Interviewer: The target is a MoaD/ThiS family protein from a Deltaproteobacteria bacterium: MKICVKVKVFSQAIPDQVELELEEGSSIETLHSRLKERLSQEGTTPKLNFLANTGSLIILLNGMSIYSLSGWETIVREGDEVSFLPMVAGG

The starting nanobody, numbered sequentially along its chain, is: QVQLQESGGGLVQPGGSLRLSCAASGSIFRIYIMGWYRQDPGKGRELVALINIYDIIKYAGSVKGRFTISRDNAKNTVYLEMSSLKPEDTAVYYCNAIILDRGGSVDLFWGQGTQVTVSS

Predicted starting complex, target first:
Amino acid sequence: MKICVKVKVFSQAIPDQVELELEEGSSIETLHSRLKERLSQEGTTPKLNFLANTGSLIILLNGMSIYSLSGWETIVREGDEVSFLPMVAGG
Amino acid sequence: QVQLQESGGGLVQPGGSLRLSCAASGSIFRIYIMGWYRQDPGKGRELVALINIYDIIKYAGSVKGRFTISRDNAKNTVYLEMSSLKPEDTAVYYCNAIILDRGGSVDLFWGQGTQVTVSS
């Protein structure tokens, strides 16, 4: 069963937004891997570098930090919004 | 809907100081990042300073030691204290924020900009 999740990437001054199809029961970790896979097909190296530096990311599920949930194992559901923000400190 | 309003720009002599303010208003649940970019005519916007919800701060190298970013959470306001101003700091300064609204959406917002001119 497929679900659709809205993903926002705030790597630059103008955020990118994509919709990802995932299997029901997918985690944030699965979503992150699928997002990187999709962006690699588009040849967007700066966004890939941003997403690969996981220690410098704030990851939000419907506005809530995944650290307040189950971290990378947090389950996403149909219609969820996942946002990747810079921690800011890594620069 | 969320809006950002800058203030505090103006004309100042080299070596002078200015304080910029940017207030966020509207349907705000949480502000994750606020900060400042600047833009010369005909060029892209350049990062000046950012502060996140954990008070972690980043400055552009060209402004370190001269500019200070801070925020007032009670007022949803970010400040940029600019000192030792140089002609090359002349630009339009834009407030920027990443905000979770009360409808559950996380989005990036820009102010309309405030002109800073450093000239003798």
């Amino acid at each position: 069963m497929k679900i659709c999740v809205k993903v926002k990437v705030f790597s630059q001054a103008i955020p990118d937004q994509v919709e990802l199809e995932l299997e029901e029961g997918s985690s944030i970790e699965t979503l992150h891997s699928r997002l990187k896979e999709r962006l690699s097909q588009e040849g967007t190296t700066p966004k890939l570098n941003f997403l690969a530096n996981t220690g410098s990311l704030i990851i939000l599920l419907n506005g809530m930090s995944i650290y307040s949930l189950s971290g990378w194992e947090t389950i996403v559901r149909e219609g969820d919004e996942v946002s990747f923000l810079p921690m800011v400190a890594g620069g | 809907q969320v809006q950002l309003q800058e203030s505090g720009g103006g004309l100042v002599q080299p070596g002078g100081s200015l304080r910029l303010s940017c207030a966020a208003s509207g349907s705000i649940f949480r502000i994750y990042i606020m900060g400042w970019y600047r833009q010369d005519p005909g060029k892209g916007r350049e990062l000046v300073a950012l502060i996140n919800i954990y008070d972690i701060i980043k400055y552009a190298g060209s402004v370190k030691g001269r500019f200070t970013i801070s925020r007032d959470n009670a007022k949803n306001t970010v400040y940029l204290e600019m000192s030792s101003l140089k002609p090359e700091d002349t630009a339009v300064y834009y407030c920027n924020a990443i905000i979770l609204d009360r409808g559950g959406s996380v989005d990036l917002f820009w102010g309309q900009g405030t002109q800073v001119t450093v000239s003798s």

Designer: All the structures and binding effects here come from computation rather than measurement.

Interviewer: What do the binder swaps I56A, I57T and L108Q do in the first trial?

Designer: In CDR2, I56 rests on target A89 and I57 grazes target V88, while L108 in CDR3 covers target F10, A13 and P15. The variant ranks worse than the start, which stays the template. Q108 keeps only F10 and A56 makes just glancing contact, so lost nonpolar packing is a likely cause.

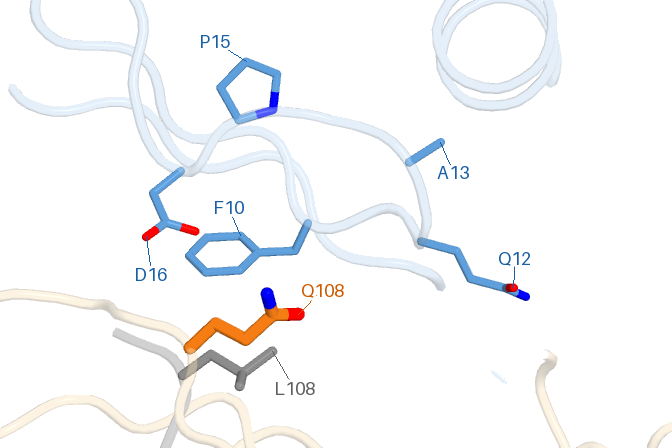
L108Q near target F10, A13 and P15, with the old side chain gray, the new one orange and target residues blue. Only one of the repeated predictions is pictured each time, with dashes for its possible hydrogen bonds; the text goes by what most predictions agree on, which may be fewer bonds.

Interviewer: What about R30Q, I98V and G104S?

Designer: R30 in CDR1 brushes target G63. In CDR3, I98 sits against target F10 and L85, and G104 skims target N62 and E81. Together the swaps score below the template. V98 keeps both partners, but Q30 has no lasting contact and binder V106 loses target L60, which may contribute.

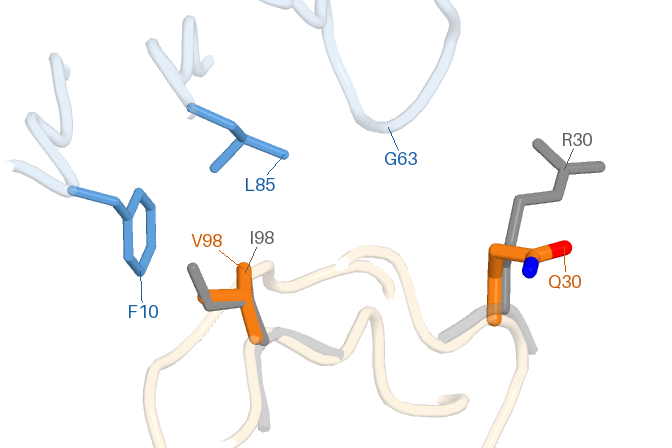
I98V and R30Q with target F10, G63 and L85.

Interviewer: And I57G, I98V and L100A?

Designer: I57 grazes target V88, I98 meets target F10 and L85, and L100 in CDR3 lies on target G63. This design is predicted to bind better and becomes the template. Those contacts persist, while binder F29 gains target M64 and binder G104 forms a backbone hydrogen bond with G63. Binder K58 and W110 lose some packing. Smaller side chains may let the loops settle closer, though no single swap can take the credit.

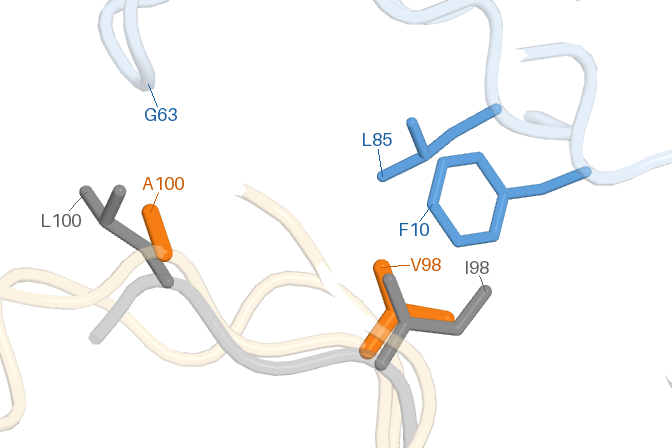
I98V and L100A with target F10, G63 and L85.

Interviewer: How do I33P, Y54N and G104A fare?

Designer: I33 in CDR1 touches target L85, P86 and V88, Y54 in CDR2 touches target I58 and M87, and G104 makes that backbone bond. Predicted binding is far weaker. P33 hardly reaches the target, N54 loses steady contact, and A104 trades the bond for contact with target N62. Weakening all three loops probably explains the drop.

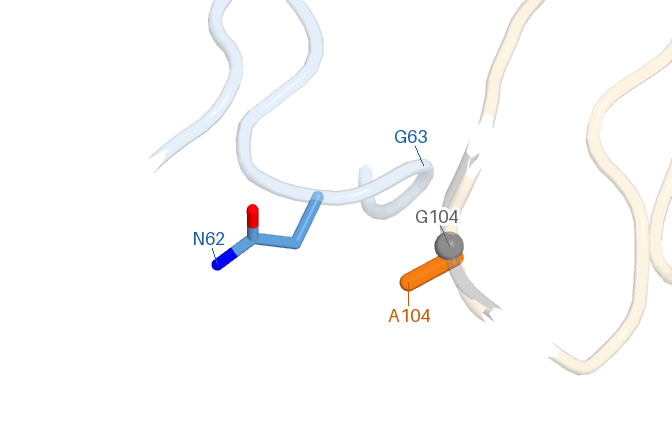
G104A beside target N62 and G63.

Interviewer: What does Y59G do alone?

Designer: Y59, in CDR2, has no stable contact with the target. The swap is computed to be unfavorable. Glycine makes none either, so contacts don't explain it; perhaps it loosens the nanobody's own structure.

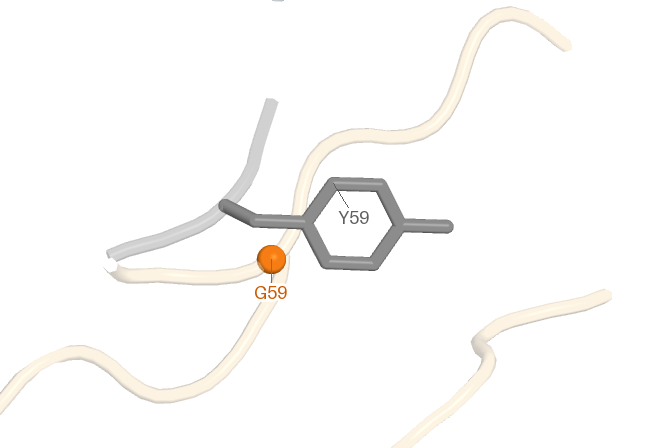
Y59G, with no target residue near enough to draw.

Interviewer: Suppose Y32L, V98I and V106A come together.

Designer: Y32 in CDR1 lies against target L60 and L85 and hydrogen-bonds to the target's G63 backbone. V98 meets target F10 and L85. V106 in CDR3 covers target F10, L60 and S83, its backbone bonding to target K8 and E81. The variant ranks far worse and cannot be placed reliably on the target. Shrinking positions 32 and 106 plausibly leaves this hydrophobic patch poorly covered.

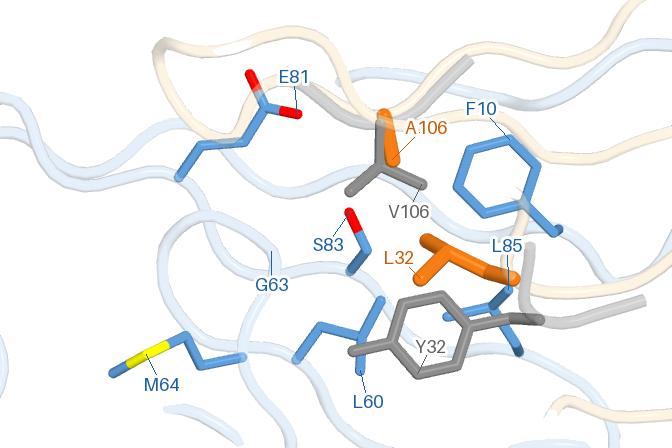
V106A and Y32L among target F10, L60, G63, S83 and L85.

Interviewer: What happens with I33M?

Designer: I33 spans target L85, P86 and V88. Methionine scores about level with it, so the template is unchanged. M33 gives up L85 but holds P86 and V88, suggesting that another sizeable hydrophobic side chain can serve here.

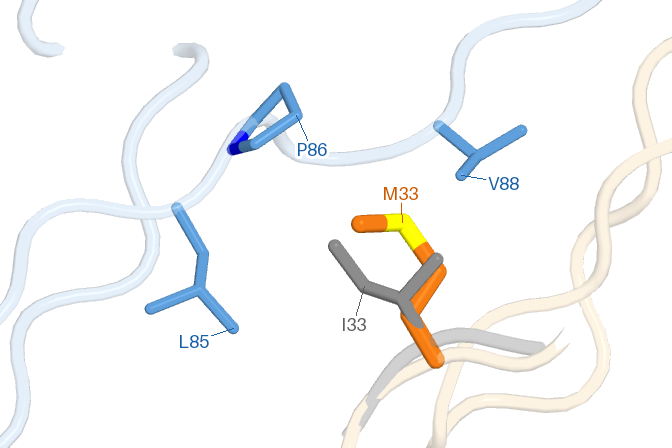
I33M beside target L85, P86 and V88.

Interviewer: And R30F?

Designer: R30 only brushes target M64. The variant is predicted to bind far worse, and no dependable bound arrangement emerges. So light a contact doesn't explain so large an effect.

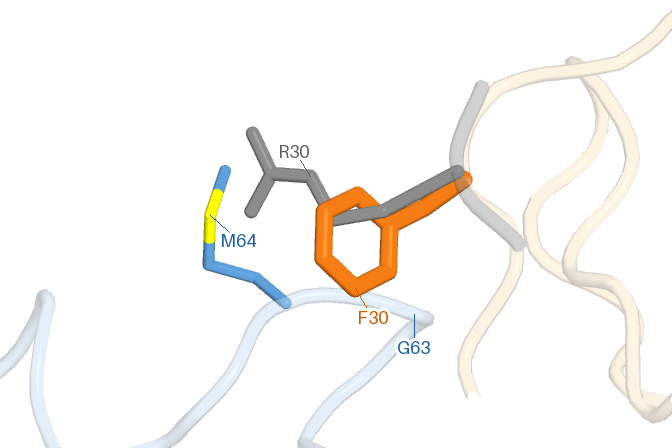
R30F laid onto the template's pose, near target G63 and M64.

Interviewer: How does I33A compare with the template?

Designer: It replaces the isoleucine lying on target L85, P86 and V88, and it ranks worse. A33 holds no steady contact, and binder N52 loses its packing against V88. Unlike methionine, alanine is probably too short to reach this nonpolar stretch.

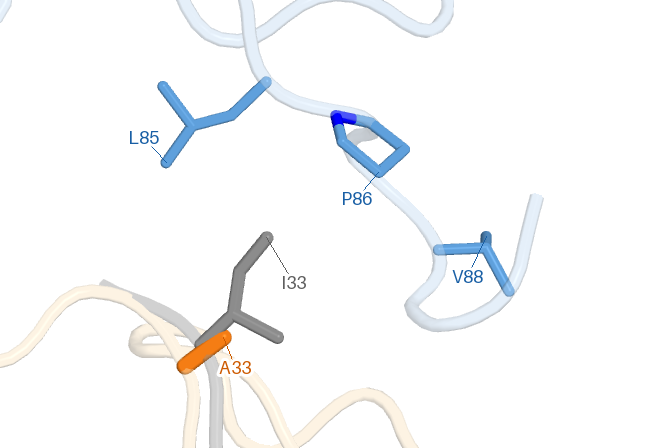
I33A beside target L85, P86 and V88.

Interviewer: What comes of Y32F, N52G and A100R?

Designer: Y32 bonds to the backbone of target G63, which A100 also touches. N52 in CDR2 bonds to the backbone of target M87 and leans on M87 and V88. The combination is computed to be strongly unfavorable. F32 still meets target L60 and L85, and R100 still meets G63, but both hydrogen bonds vanish and binder F29 loses target M64. Neither phenylalanine nor glycine has a side-chain donor, a likely cost, though arginine's bulk may also matter.

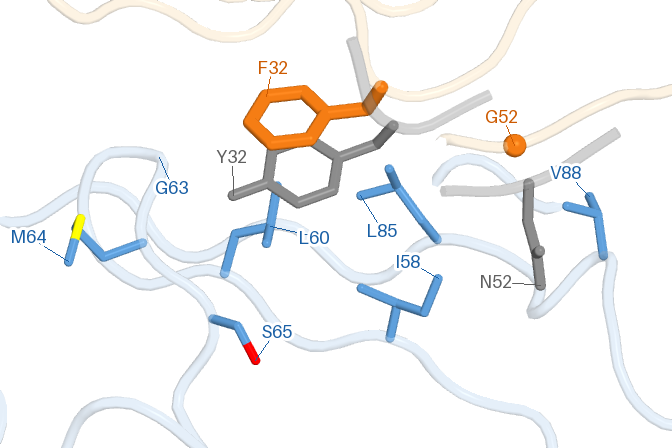
Y32F and N52G with target L60, G63, L85 and V88.

Interviewer: What about I33T, I53L and L108A?

Designer: I33 covers target L85, P86 and V88, I53 in CDR2 has no regular partner, and L108 rests on target A13 and P15. This trial scores far below the template. T33 and A108 only skim the surface, and L53 remains unengaged. Thinner hydrophobic contact in two places is the probable reason.

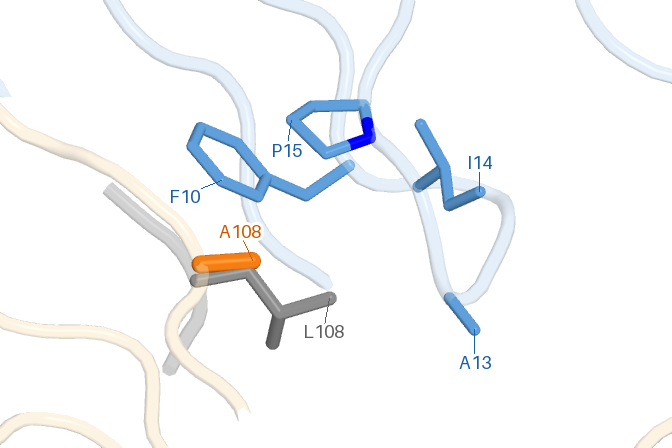
L108A near target F10, A13, I14 and P15.

Interviewer: And R30W, D107V and L108F?

Designer: R30 grazes target M64, D107 in CDR3 forms a salt bridge with target K8, and L108 meets target A13 and P15. The design is predicted to bind far more weakly, with no trustworthy placement. Valine cannot make the salt bridge, but an aromatic residue at 30 was very costly alone, so the cause is uncertain.

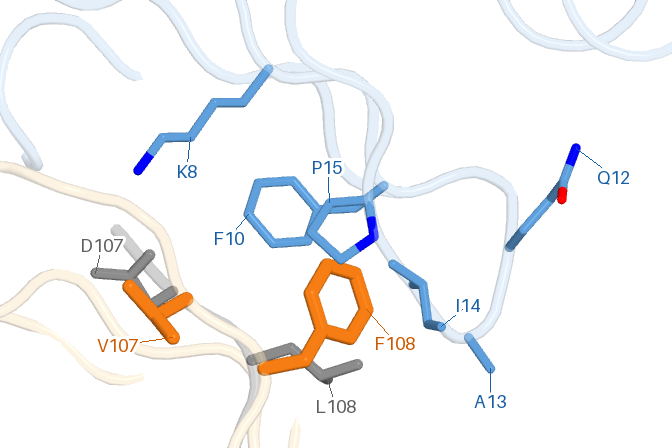
L108F and D107V laid onto the template's pose, near target K8, F10, A13 and P15.

Interviewer: Where do Y32E, G57A and L108I land?

Designer: Y32 engages target L60, L85 and G63, G57 brushes target V88, and L108 touches target A13 and P15. The set ranks worse. I108 adds target F10 and I14, but A57 loses its light touch, E32 lacks the G63 bond, and binder A100 leaves G63. Putting a charge against two leucines may outweigh the added packing.

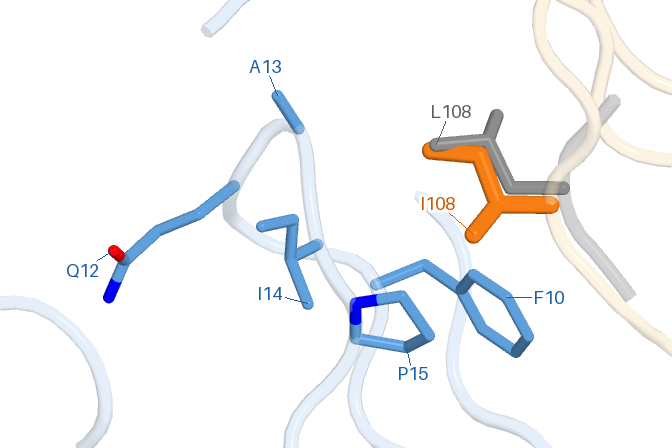
L108I with target F10, A13, I14 and P15.

Interviewer: What does S105L do?

Designer: S105, in CDR3, lightly touches target K8 and E81. The swap is computed to be highly unfavorable. Leucine touches them just as lightly, so the contacts offer little explanation. A greasy side chain may be ill suited beside two charged residues.

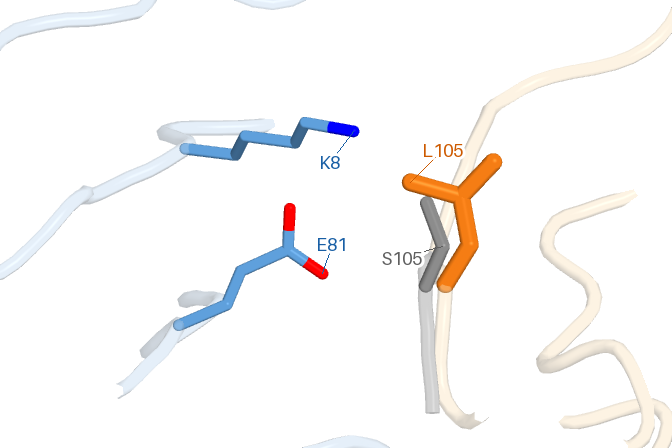
S105L beside target K8 and E81.

Interviewer: And Y59R?

Designer: Y59 has no steady partner on the target. With arginine, the design is predicted to bind more tightly and becomes the template. R59 just reaches target G91, the chain's last residue, so attraction to the terminal carboxylate is possible. Glycine would offer no such pull, but the contact is too faint to be sure.

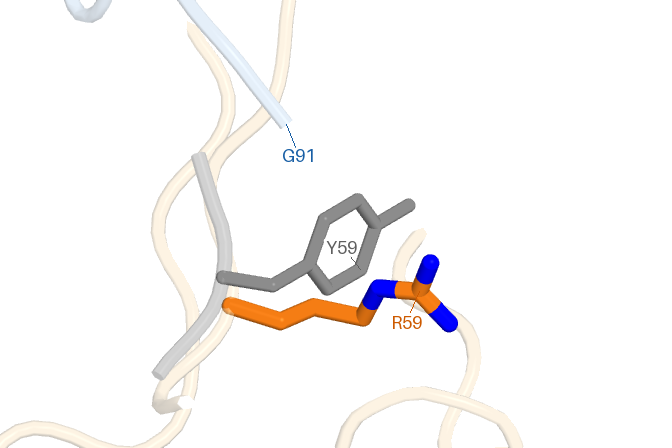
Y59R near target G91.

Interviewer: What happens with R30I?

Designer: R30 brushes target M64. Isoleucine scores below the new template and grazes target G63 instead, which explains little. Since every variant replacing R30 ranks worse, this peripheral position may prefer a flexible, charged side chain.

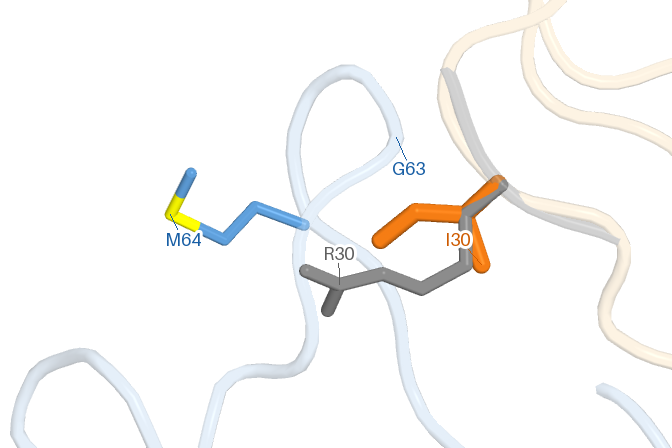
R30I near target G63 and M64.

Interviewer: Which design is best overall?

Designer: The one carrying I57G, Y59R, I98V and L100A, which ranks far better than the start and has a confidently predicted interface: QVQLQESGGGLVQPGGSLRLSCAASGSIFRIYIMGWYRQDPGKGRELVALINIYDIGKRAGSVKGRFTISRDNAKNTVYLEMSSLKPEDTAVYYCNAVIADRGGSVDLFWGQGTQVTVSS

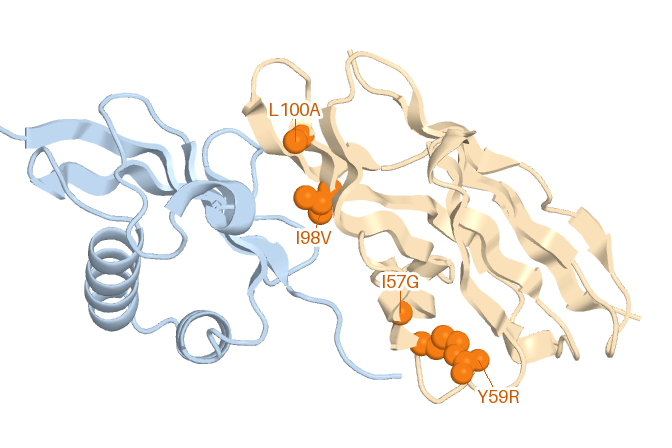
The final complex, with the target pale blue, the binder pale orange and side chains that differ from the start as orange spheres.

Interviewer: What does this target want from a binder?

Designer: The predictions favor hydrophobic cover over target F10, L60 and L85, supplied by binder Y32, V98 and V106, with L108 extending it to target A13 and P15. Along target L85 to V88, they favor isoleucine or methionine at binder position 33, with binder Y54 on target M87.

The best model also has polar anchors. Binder Y32 and G104 bond to target G63, binder N52 to target M87, and the binder's V106 backbone to target K8 and E81, while binder D107 pairs with K8. These positions change only in combinations, so their individual worth is inferred.

Elsewhere on the binder, the predictions favor the smaller G57, V98 and A100 as a set, arginine at 30 and 59, and serine at 105. They disfavor alanine at 33, glycine at 59, hydrophobic replacements at 30 or 105, and combinations that strip away the polar anchors.